User: The target is a YdhG-like domain-containing protein from bacteria, and the sequence here may be only one domain of it. The binder is an 87-residue minibinder.
Target sequence: MALTEFKTIDDYLASLSEENKAGVRAICDAIKRAVPEAEGVISYQIPAFRHNGGWIFYVSAHKDHYSLSCPPPIPSFEAFKDELARYAKTKSALKLPKKELLPIRLIETMAALHARYNLEQAGKKRGKA
Starting binder sequence: SEYVMVYVQGEGTDAEAEFEMEITKKDQKELEKEIEKILAKREKSSGKKLVKLLKEYAKKAKKTKIKIKNPEELNQPVTAFEFDYSQ

Computed backbone of the complex, before any changes:
């Protein structure tokens, strides 16, 4: 059985329960507030935000958590190691339990750090000569 | 060669898989297309199909690191993403 392919973040949100929709929307809004210039797209059938040639976060809803994902290296995982110690993580994903309040200000700070990191990497490519 | 990470997570269980592989640019581009195709269908078999695909690429890879949790619960739709981070 095939389902409809998502083309926009709104398509993804429409597929979610009201609880999951609210959580994903809150996370996406936090990323956009922190990085207004970020482009929100669908990538791998989930919301993703990019800026200056690099990814900030992929966002998805699961049974008991939301995932914030990004290709390694993920500068915020080291920079905010103490603040993130309470959450389950993989090399590429942070798991935010649905039963807890979302750490909105931390998400904003992490997104801003990733945007600055992406800008610095883009400058290194241009200025390496 | 490209360094590729693929993270797979089940939508209703604790099942997950993480693959790190060193593969060619040609294989990375083809893998990306195949992952997107599987994800767009969102079928009962999608999780198992995706992990099977990733294992096939891992066999061809120069270097691999594989972590799989609760593989018996992957017969379901999954969320996944793939990153090329060799650049």
């Amino acid at each position: 059985m095939a389902l409809t392919e998502f083309k926009t973040i709104d398509d993804y949100l429409a597929s979610l329960s009201e609880e999951n929709k609210a959580g994903v929307r809150a996370i996406c809004d936090a990323i956009k507030r922190a990085v207004p210039e970020a482009e929100g797209v669908i990538s791998y059938q989930i919301p993703a935000f990019r800026h200056n040639g690099g990814w900030i976060f992929y966002v998805s809803a699961h049974k008991d958590h939301y995932s914030l994902s990004c290709p390694p290296p993920i500068p915020s995982f080291e920079a905010f190691k103490d603040e993130l110690a309470r959450y389950a993580k993989t090399k590429s994903a942070l798991k935010l339990p649905k039963k807890e309040l979302l750490p909105i200000r931390l998400i904003e700070t992490m997104a801003a750090l990733h945007a600055r990191y992406n800008l610095e990497q883009a400058g290194k490519k241009r200025g390496k000569a | 060669s490209e360094y590729v990470m693929v993270y797979v997570q089940g939508e209703g269980t604790d099942a997950e898989a993480e693959f790190e592989m060193e593969i060619t640019k040609k294989d990375q581009k083809e893998l990306e297309k195949e992952i997107e195709k599987i994800l767009a269908k969102r079928e009962k078999s999608s999780g198992k199909k995706l992990v099977k695909l990733l294992k096939e690429y891992a066999k061809k890879a120069k270097k691999t690191k594989i972590k799989i949790k609760n593989p018996e619960e992957l017969n379901q739709p999954v969320t996944a993403f793939e990153f090329d981070y060799s650049q």
What does the site look like?

Reply: It is a patch of strands and loops with three characters. Tyr44 and Ile46 offer a greasy, aromatic surface, with Tyr58 close by. His62, His65 and Ser67 form a polar stretch. Lys91 and Lys95 bring positive charge, near the loop residues Cys70, Pro71 and Pro72. The starting binder lays its first helix and fourth strand against Tyr44, its first strand along the polar stretch, and acidic residues of its second strand beside the lysines. Structures and verdicts alike are computed: each statement about binding rests on a model's estimate of the interface, not on a measurement. "The parent" means the best design so far.

User: The first round is E32K. What does Glu32 do, and what follows?

Reply: Glu32 sits on the binder's first helix and rests against the target's Tyr44. The mutation is predicted to be helpful, so the parent now carries it. Yet Lys32 makes only marginal contact with Tyr44, and the backbone hydrogen bond between the binder's Lys41 and the target's Leu3 disappears. The contacts don't explain the gain.

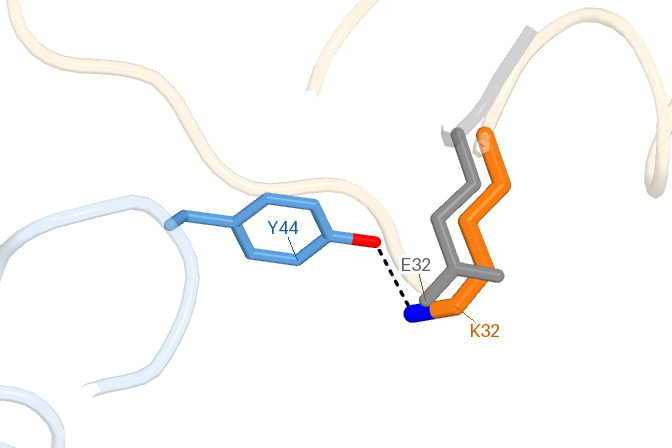
Close-up of E32K beside target residue Tyr44, with the old side chain in gray, the new one in orange and the target's residues in blue. These views use one predicted model apiece and draw its polar contacts as dashes; a bond that most other predictions lack is treated as absent in the text.

User: Next is K62L. Is Lys62 part of the interface?

Reply: Not noticeably: it lies in a binder loop and has no lasting contact with the target. The mutation is computed to be harmless, with predicted binding about level, so the parent stays as it is. Leu62 finds no partner either. The binder's Tyr85 does lose its contact with the target's Pro72, at no clear predicted cost.

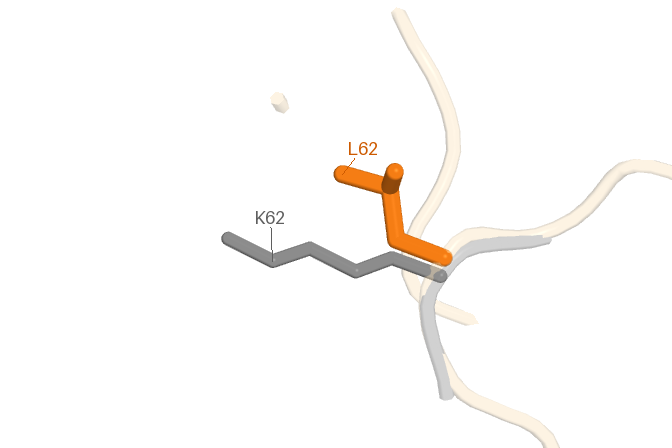
Close-up of K62L, where no target residue is close enough to be drawn.

User: Now Q9Y + G10A, two neighbors on the first strand. What do the old residues do?

Reply: Gln9 hydrogen-bonds to the target's His62, His65 and Ser67 and lies against His62. Gly10 adds a hydrogen bond from its own backbone to His62. Together, the mutations are predicted to be very harmful, and the parent is kept. The model can't place the new residues reliably, so there are no new contacts to interpret, and the pair can't be separated.

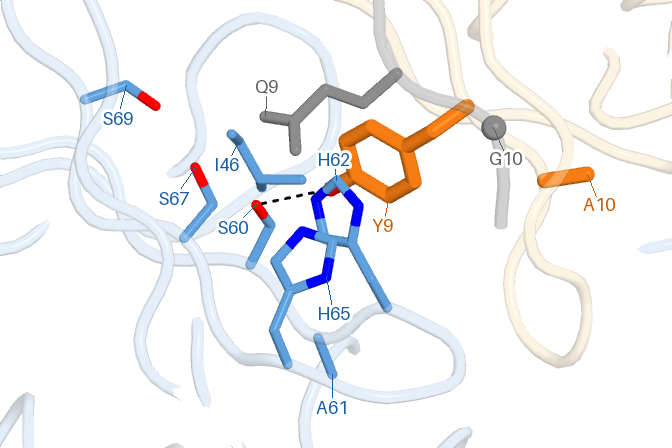
Close-up of Q9Y + G10A near target residues His62, His65 and Ser67.

User: What about Q9K, with Gly10 left alone?

Reply: This tests the glutamine by itself, against the same polar stretch of the target. Predicted binding is weaker, so Gln9 stays in the parent. Lys9 still lies against His62, but the side-chain hydrogen bonds are gone, as is Gly10's backbone bond to His62. Losing that polar network is the likely reason; a long, charged side chain doesn't replace it here.

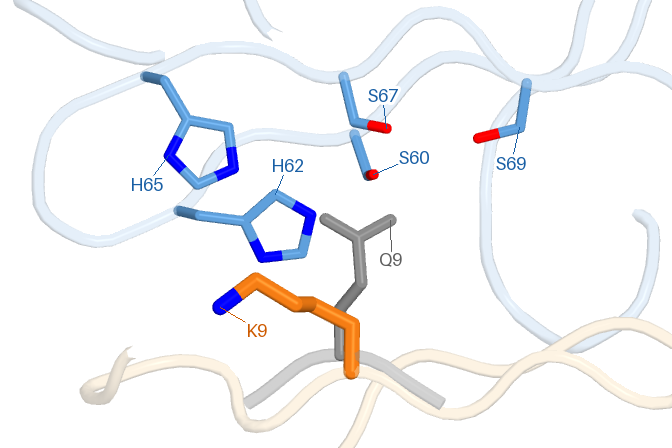
Close-up of Q9K near target residues His62, His65 and Ser67.

User: The next round is E2D + Q9Y. Does Glu2 matter?

Reply: Glu2 is in a loop near the start of the binder and has no steady target contact, while Gln9 holds the polar network already described. The pair is computed to be unfavorable and isn't carried forward. Tyr9 keeps contact with His62 and a hydrogen bond to Ser67, but not the one to His65. That incomplete replacement may contribute, though the binder's Glu36 also loses Tyr44, and the round doesn't isolate either mutation.

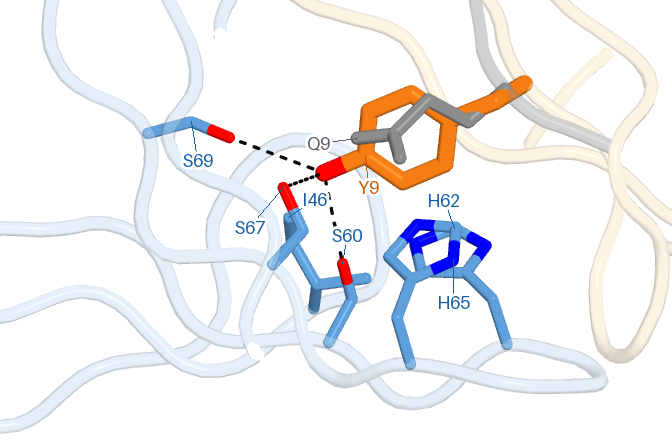
Close-up of Q9Y near target residues His62, His65 and Ser67.

User: Then L39F + K41H, on the first helix. What is there beforehand?

Reply: Leu39 nestles against the target's Tyr44 and Gln45, and Lys41 lightly grazes Ala2 and Leu3. With both mutations, the binder is predicted to bind more weakly, so the parent is unchanged. Phe39 has only a loose hold on Tyr44 and Gln45, and His41 grazes Thr4 and Glu5. Binder residues Ile35 and Glu36 lose Tyr44 as well, while Arg42 gains Gln45. Perhaps the bulkier ring fits this helix surface poorly, but the histidine could share the blame.

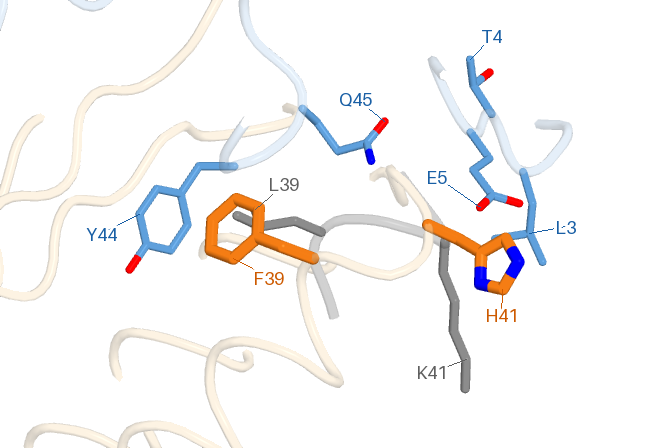
Close-up of L39F + K41H near target residues Leu3, Thr4, Glu5, Tyr44 and Gln45.

User: What do Gly10 and Glu16 contribute before G10S + E16I?

Reply: Gly10 gives its backbone hydrogen bond to His62. Glu16, on the second strand, forms a salt bridge with the target's Lys95. The double mutation is predicted to be harmful, and the parent keeps both old residues. Ser10 preserves the backbone bond, whereas Ile16 makes only slight contact with Thr90 and Lys95. Losing a negative charge opposite a lysine is a plausible cause, although Gln9's bond to Ser67 also goes and the two mutations aren't tested apart.

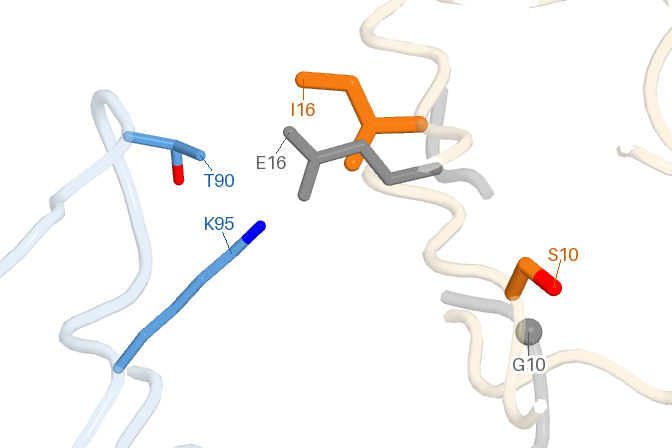
Close-up of E16I + G10S near target residues Thr90 and Lys95.

User: Next, I23M + F81M. Where do these sit?

Reply: Ile23 is in a loop without steady target contact. Phe81, on the fourth strand, lies against Tyr44 and Ser69. The pair is computed to be favorable, and the parent takes on both. Met23 still touches nothing steadily, while Met81 reaches Tyr44, Ile46, Tyr58 and Ser69. A flexible, greasy side chain may suit this mixed surface, but the round doesn't prove that Met81 alone is responsible.

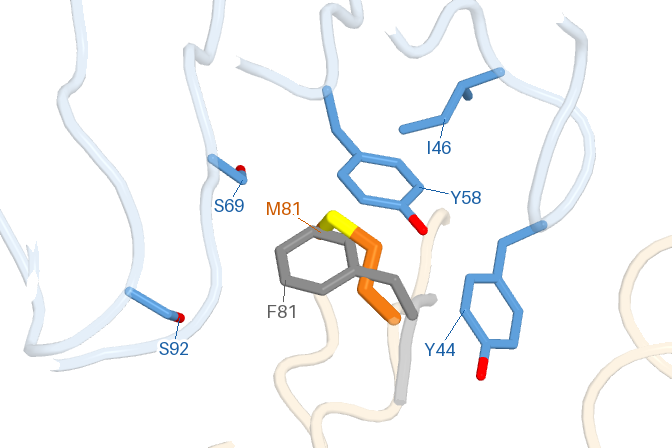
Close-up of F81M near target residues Tyr44, Ile46, Tyr58, Ser69 and Ser92.

User: Y7N + Q9L changes two contact residues of the first strand. What is at stake?

Reply: Tyr7 rests against the target's Thr90 and Ala93; Gln9 touches His62 and hydrogen-bonds to His65 and Ser67. Predicted binding is much weaker with both mutations, so neither enters the parent. Asn7 gains a hydrogen bond to Ser92 but gives up Tyr7's contacts. Leu9 still meets His62, yet a purely greasy side chain can't make Gln9's hydrogen bonds. That likely hurts, though the shares of the two mutations are unknown.

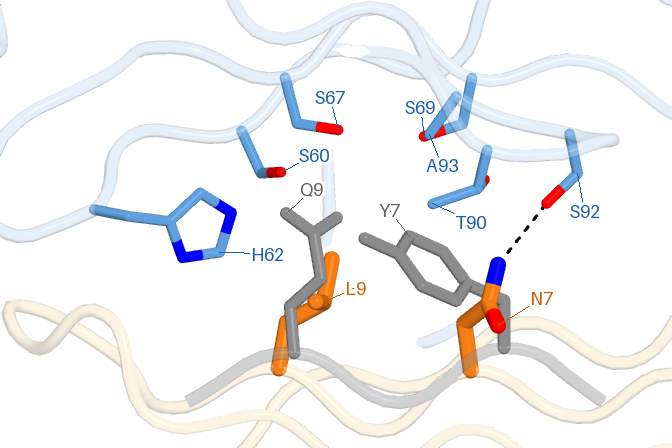
Close-up of Q9L + Y7N near target residues His62, Ser67, Thr90, Ser92 and Ala93.

User: And Y7N + Q9Y, with an aromatic residue at position 9 instead?

Reply: The same contacts of Tyr7 and Gln9 are at risk. This combination is predicted to bind more weakly, and the parent stands. Asn7 again finds Ser92, and Tyr9 keeps only His62. The backbone bonds from the binder's Gly10 to His62 and from Glu11 to Lys63 vanish too. The wider loss of strand contacts fits the verdict, without assigning it to one mutation.

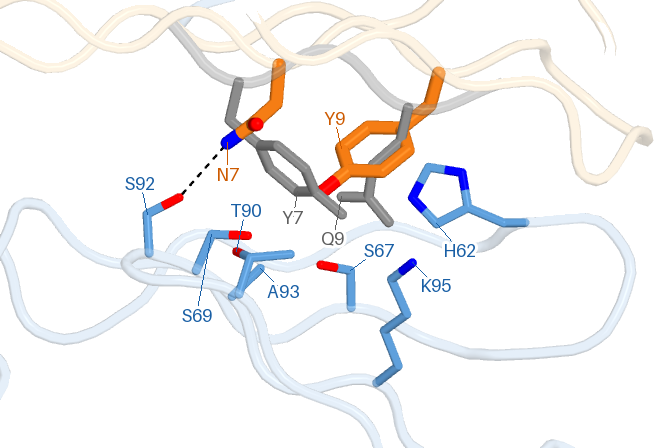
Close-up of Q9Y + Y7N near target residues His62, Ser67, Thr90, Ser92 and Lys95.

User: How about G10Y + M81I?

Reply: Gly10 supplies the backbone bond to His62, and Met81 spans Tyr44, Ile46, Tyr58 and Ser69. Together the mutations are computed to be unfavorable, so Gly10 and Met81 remain. Tyr10 retains the backbone bond, and Ile81 keeps its greasy neighbors but loses Ser69. Isoleucine's shorter reach could matter; so could the bulk added at position 10.

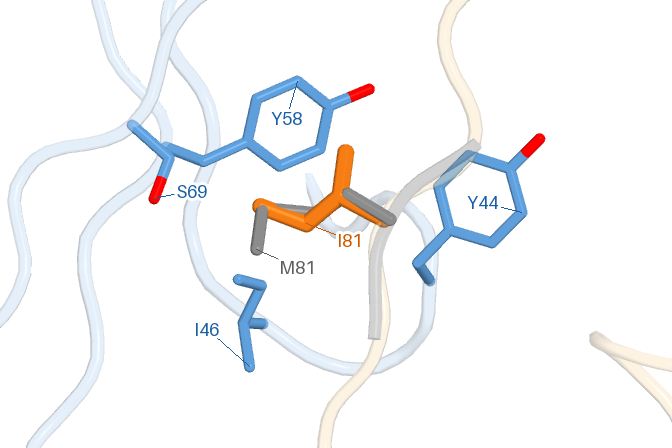
Close-up of M81I near target residues Tyr44, Ile46, Tyr58 and Ser69.

User: Now Q9Y alone. What does this isolate?

Reply: It isolates the exchange of Gln9, with its contact to His62 and its bonds to His65 and Ser67, for an aromatic residue. The mutation is predicted to be very harmful, and the parent doesn't change. Tyr9 still touches His62 but loses both side-chain hydrogen bonds. Nearby, Gly10 and Glu11 lose their backbone bonds, and Met5 loses Pro72. The larger ring probably disturbs the strand's fit.

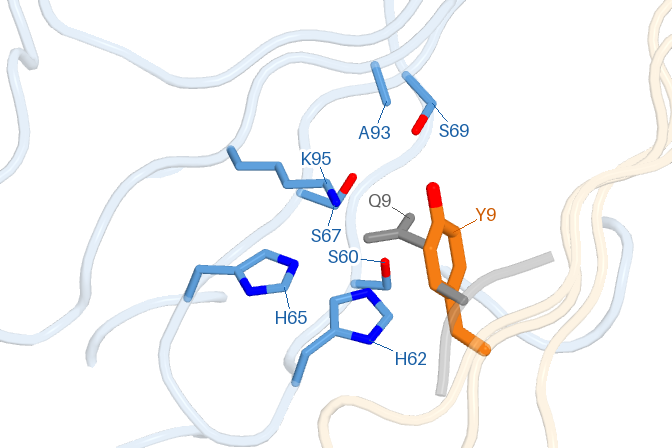
Close-up of Q9Y near target residues His62, His65 and Ser67.

User: E18Y + E82I removes two acidic residues. What do they touch?

Reply: Glu18, on the second strand, lightly contacts Thr90, Lys91 and Ser92. Glu82, on the fourth strand, lies against Tyr44 and forms a backbone hydrogen bond to it. The pair is predicted to be helpful, and both mutations join the parent. Tyr18 only grazes Lys91. Ile82 keeps the backbone bond and the contact with Tyr44, where a greasy side chain is a reasonable match. Tyr7 also gains a hydrogen bond to Lys95. Which mutation brings the benefit is unresolved.

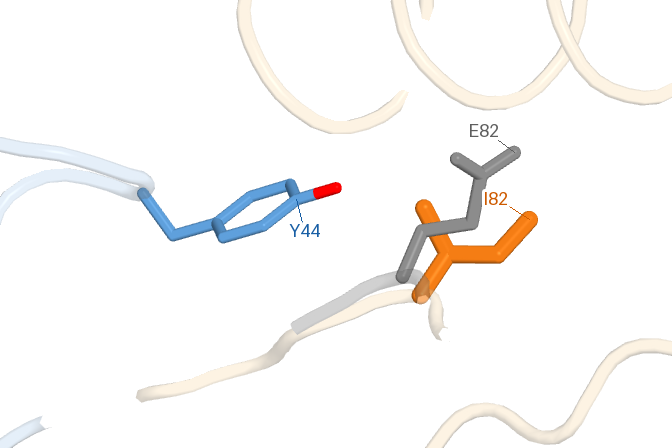
Close-up of E82I beside target residue Tyr44.

User: What happens with E20L + E36K?

Reply: Glu20, on the second strand, forms a salt bridge with the target's Lys91, and Glu36, on the first helix, lies against Tyr44. Predicted binding is much weaker, so both glutamates stay. Leu20 has no steady contact, while Lys36 still rests on Tyr44. The lost salt bridge is a likely contributor, but Tyr7's bond to Lys95 goes too, and the charge reversal at position 36 isn't tested alone.

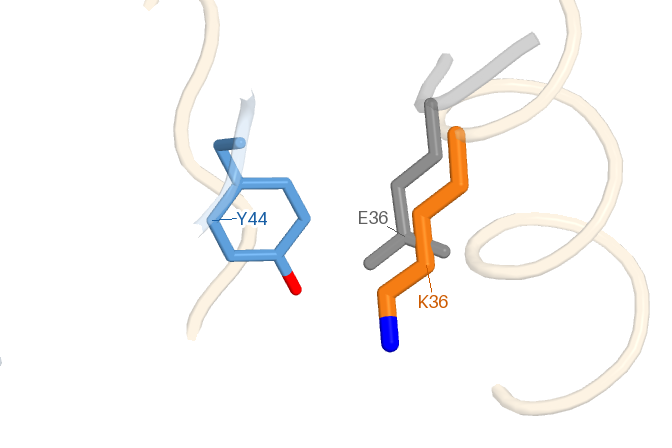
Close-up of E36K beside target residue Tyr44.

User: Then I35L + L39Y, back on the helix?

Reply: In the parent, Ile35 has no steady target contact, and Leu39 lies against Tyr44. The pair is computed to be strongly unfavorable and is left out. Tyr39 actually touches both Tyr44 and Gln45, so the local contacts don't explain the drop. Elsewhere, Glu36 loses Tyr44, Tyr7 loses Lys95, and Glu11 loses its backbone bond to Lys63. Greater bulk at position 39 may upset the fit, but Leu35 can't be excluded.

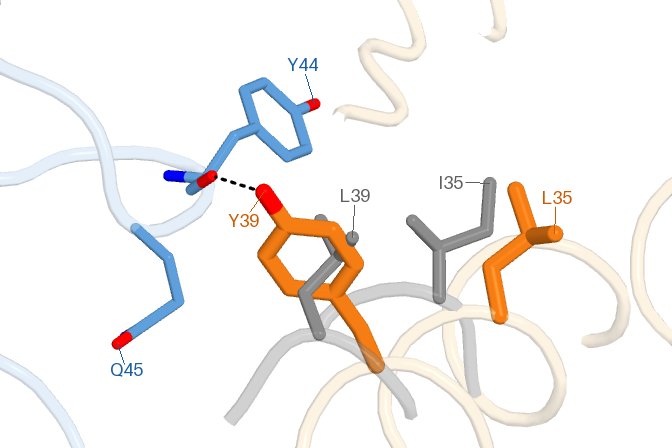
Close-up of L39Y + I35L near target residues Tyr44 and Gln45.

User: Does Q9Y fare differently in this newer parent?

Reply: Gln9 has the same role here, touching His62 and bonding to His65 and Ser67. Q9Y is again predicted to bind far more weakly, and the parent keeps Gln9. Tyr9 retains His62 but neither side-chain bond. Tyr7 shifts its hydrogen bonding from Lys95 to Thr90 and Ser92, and Gly10's backbone bond is lost. The new bonds evidently don't compensate in the prediction.

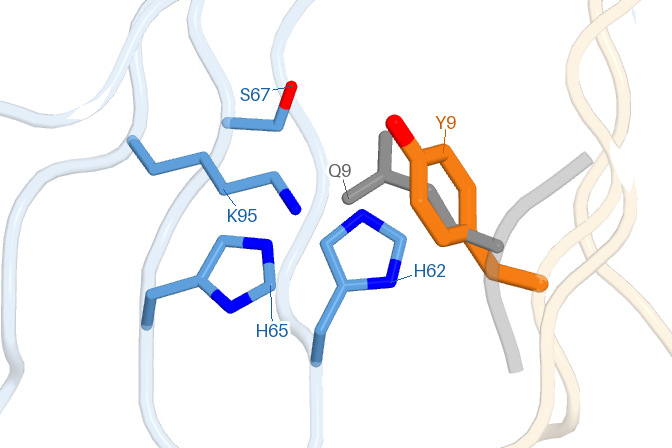
Close-up of Q9Y near target residues His62, His65, Ser67 and Lys95.

User: Which design is best overall, then?

Reply: It is the parent carrying E32K, I23M, F81M, E18Y and E82I, and it is predicted to bind much more tightly than the start.
Final binder sequence: SEYVMVYVQGEGTDAEAYFEMEMTKKDQKELKKEIEKILAKREKSSGKKLVKLLKEYAKKAKKTKIKIKNPEELNQPVTAMIFDYSQ

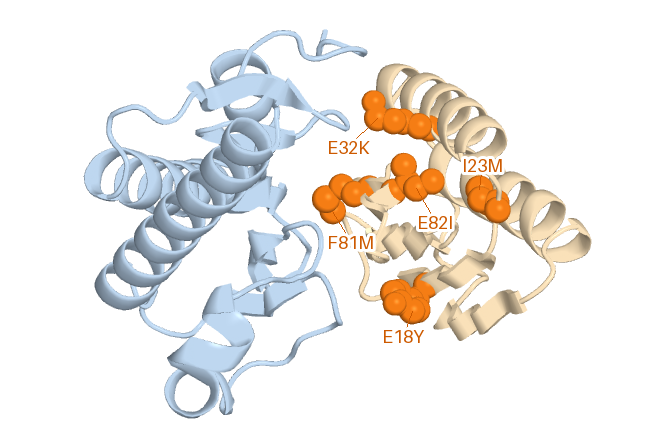
The whole final complex, with the target in pale blue, the binder in pale orange and the side chains that differ from the start as orange spheres.

User: So what does this target want from a binder?

Reply: The predictions favor a polar side chain at position 9 that can hydrogen-bond to His65 and Ser67 while touching His62. Glutamine does this; lysine and tyrosine fare worse alone, and leucine does so alongside Y7N. Near Lys91 and Lys95, they favor keeping the acids Glu20 and Glu16, though each was replaced only alongside another mutation. Tyr7 also appears worth keeping, with the same doubt.

Against Tyr44 and its neighbors, greasy side chains look suitable: leucine at 39, methionine at 81 and isoleucine at 82. Aromatic replacements at 39 are best avoided, although both came with a second mutation. Lysine at 32 is favored for reasons the contacts don't reveal. Above all, the first strand's backbone bonds near His62 and Lys63 deserve protection, since a new side chain can keep its own contact and still accompany losses nearby.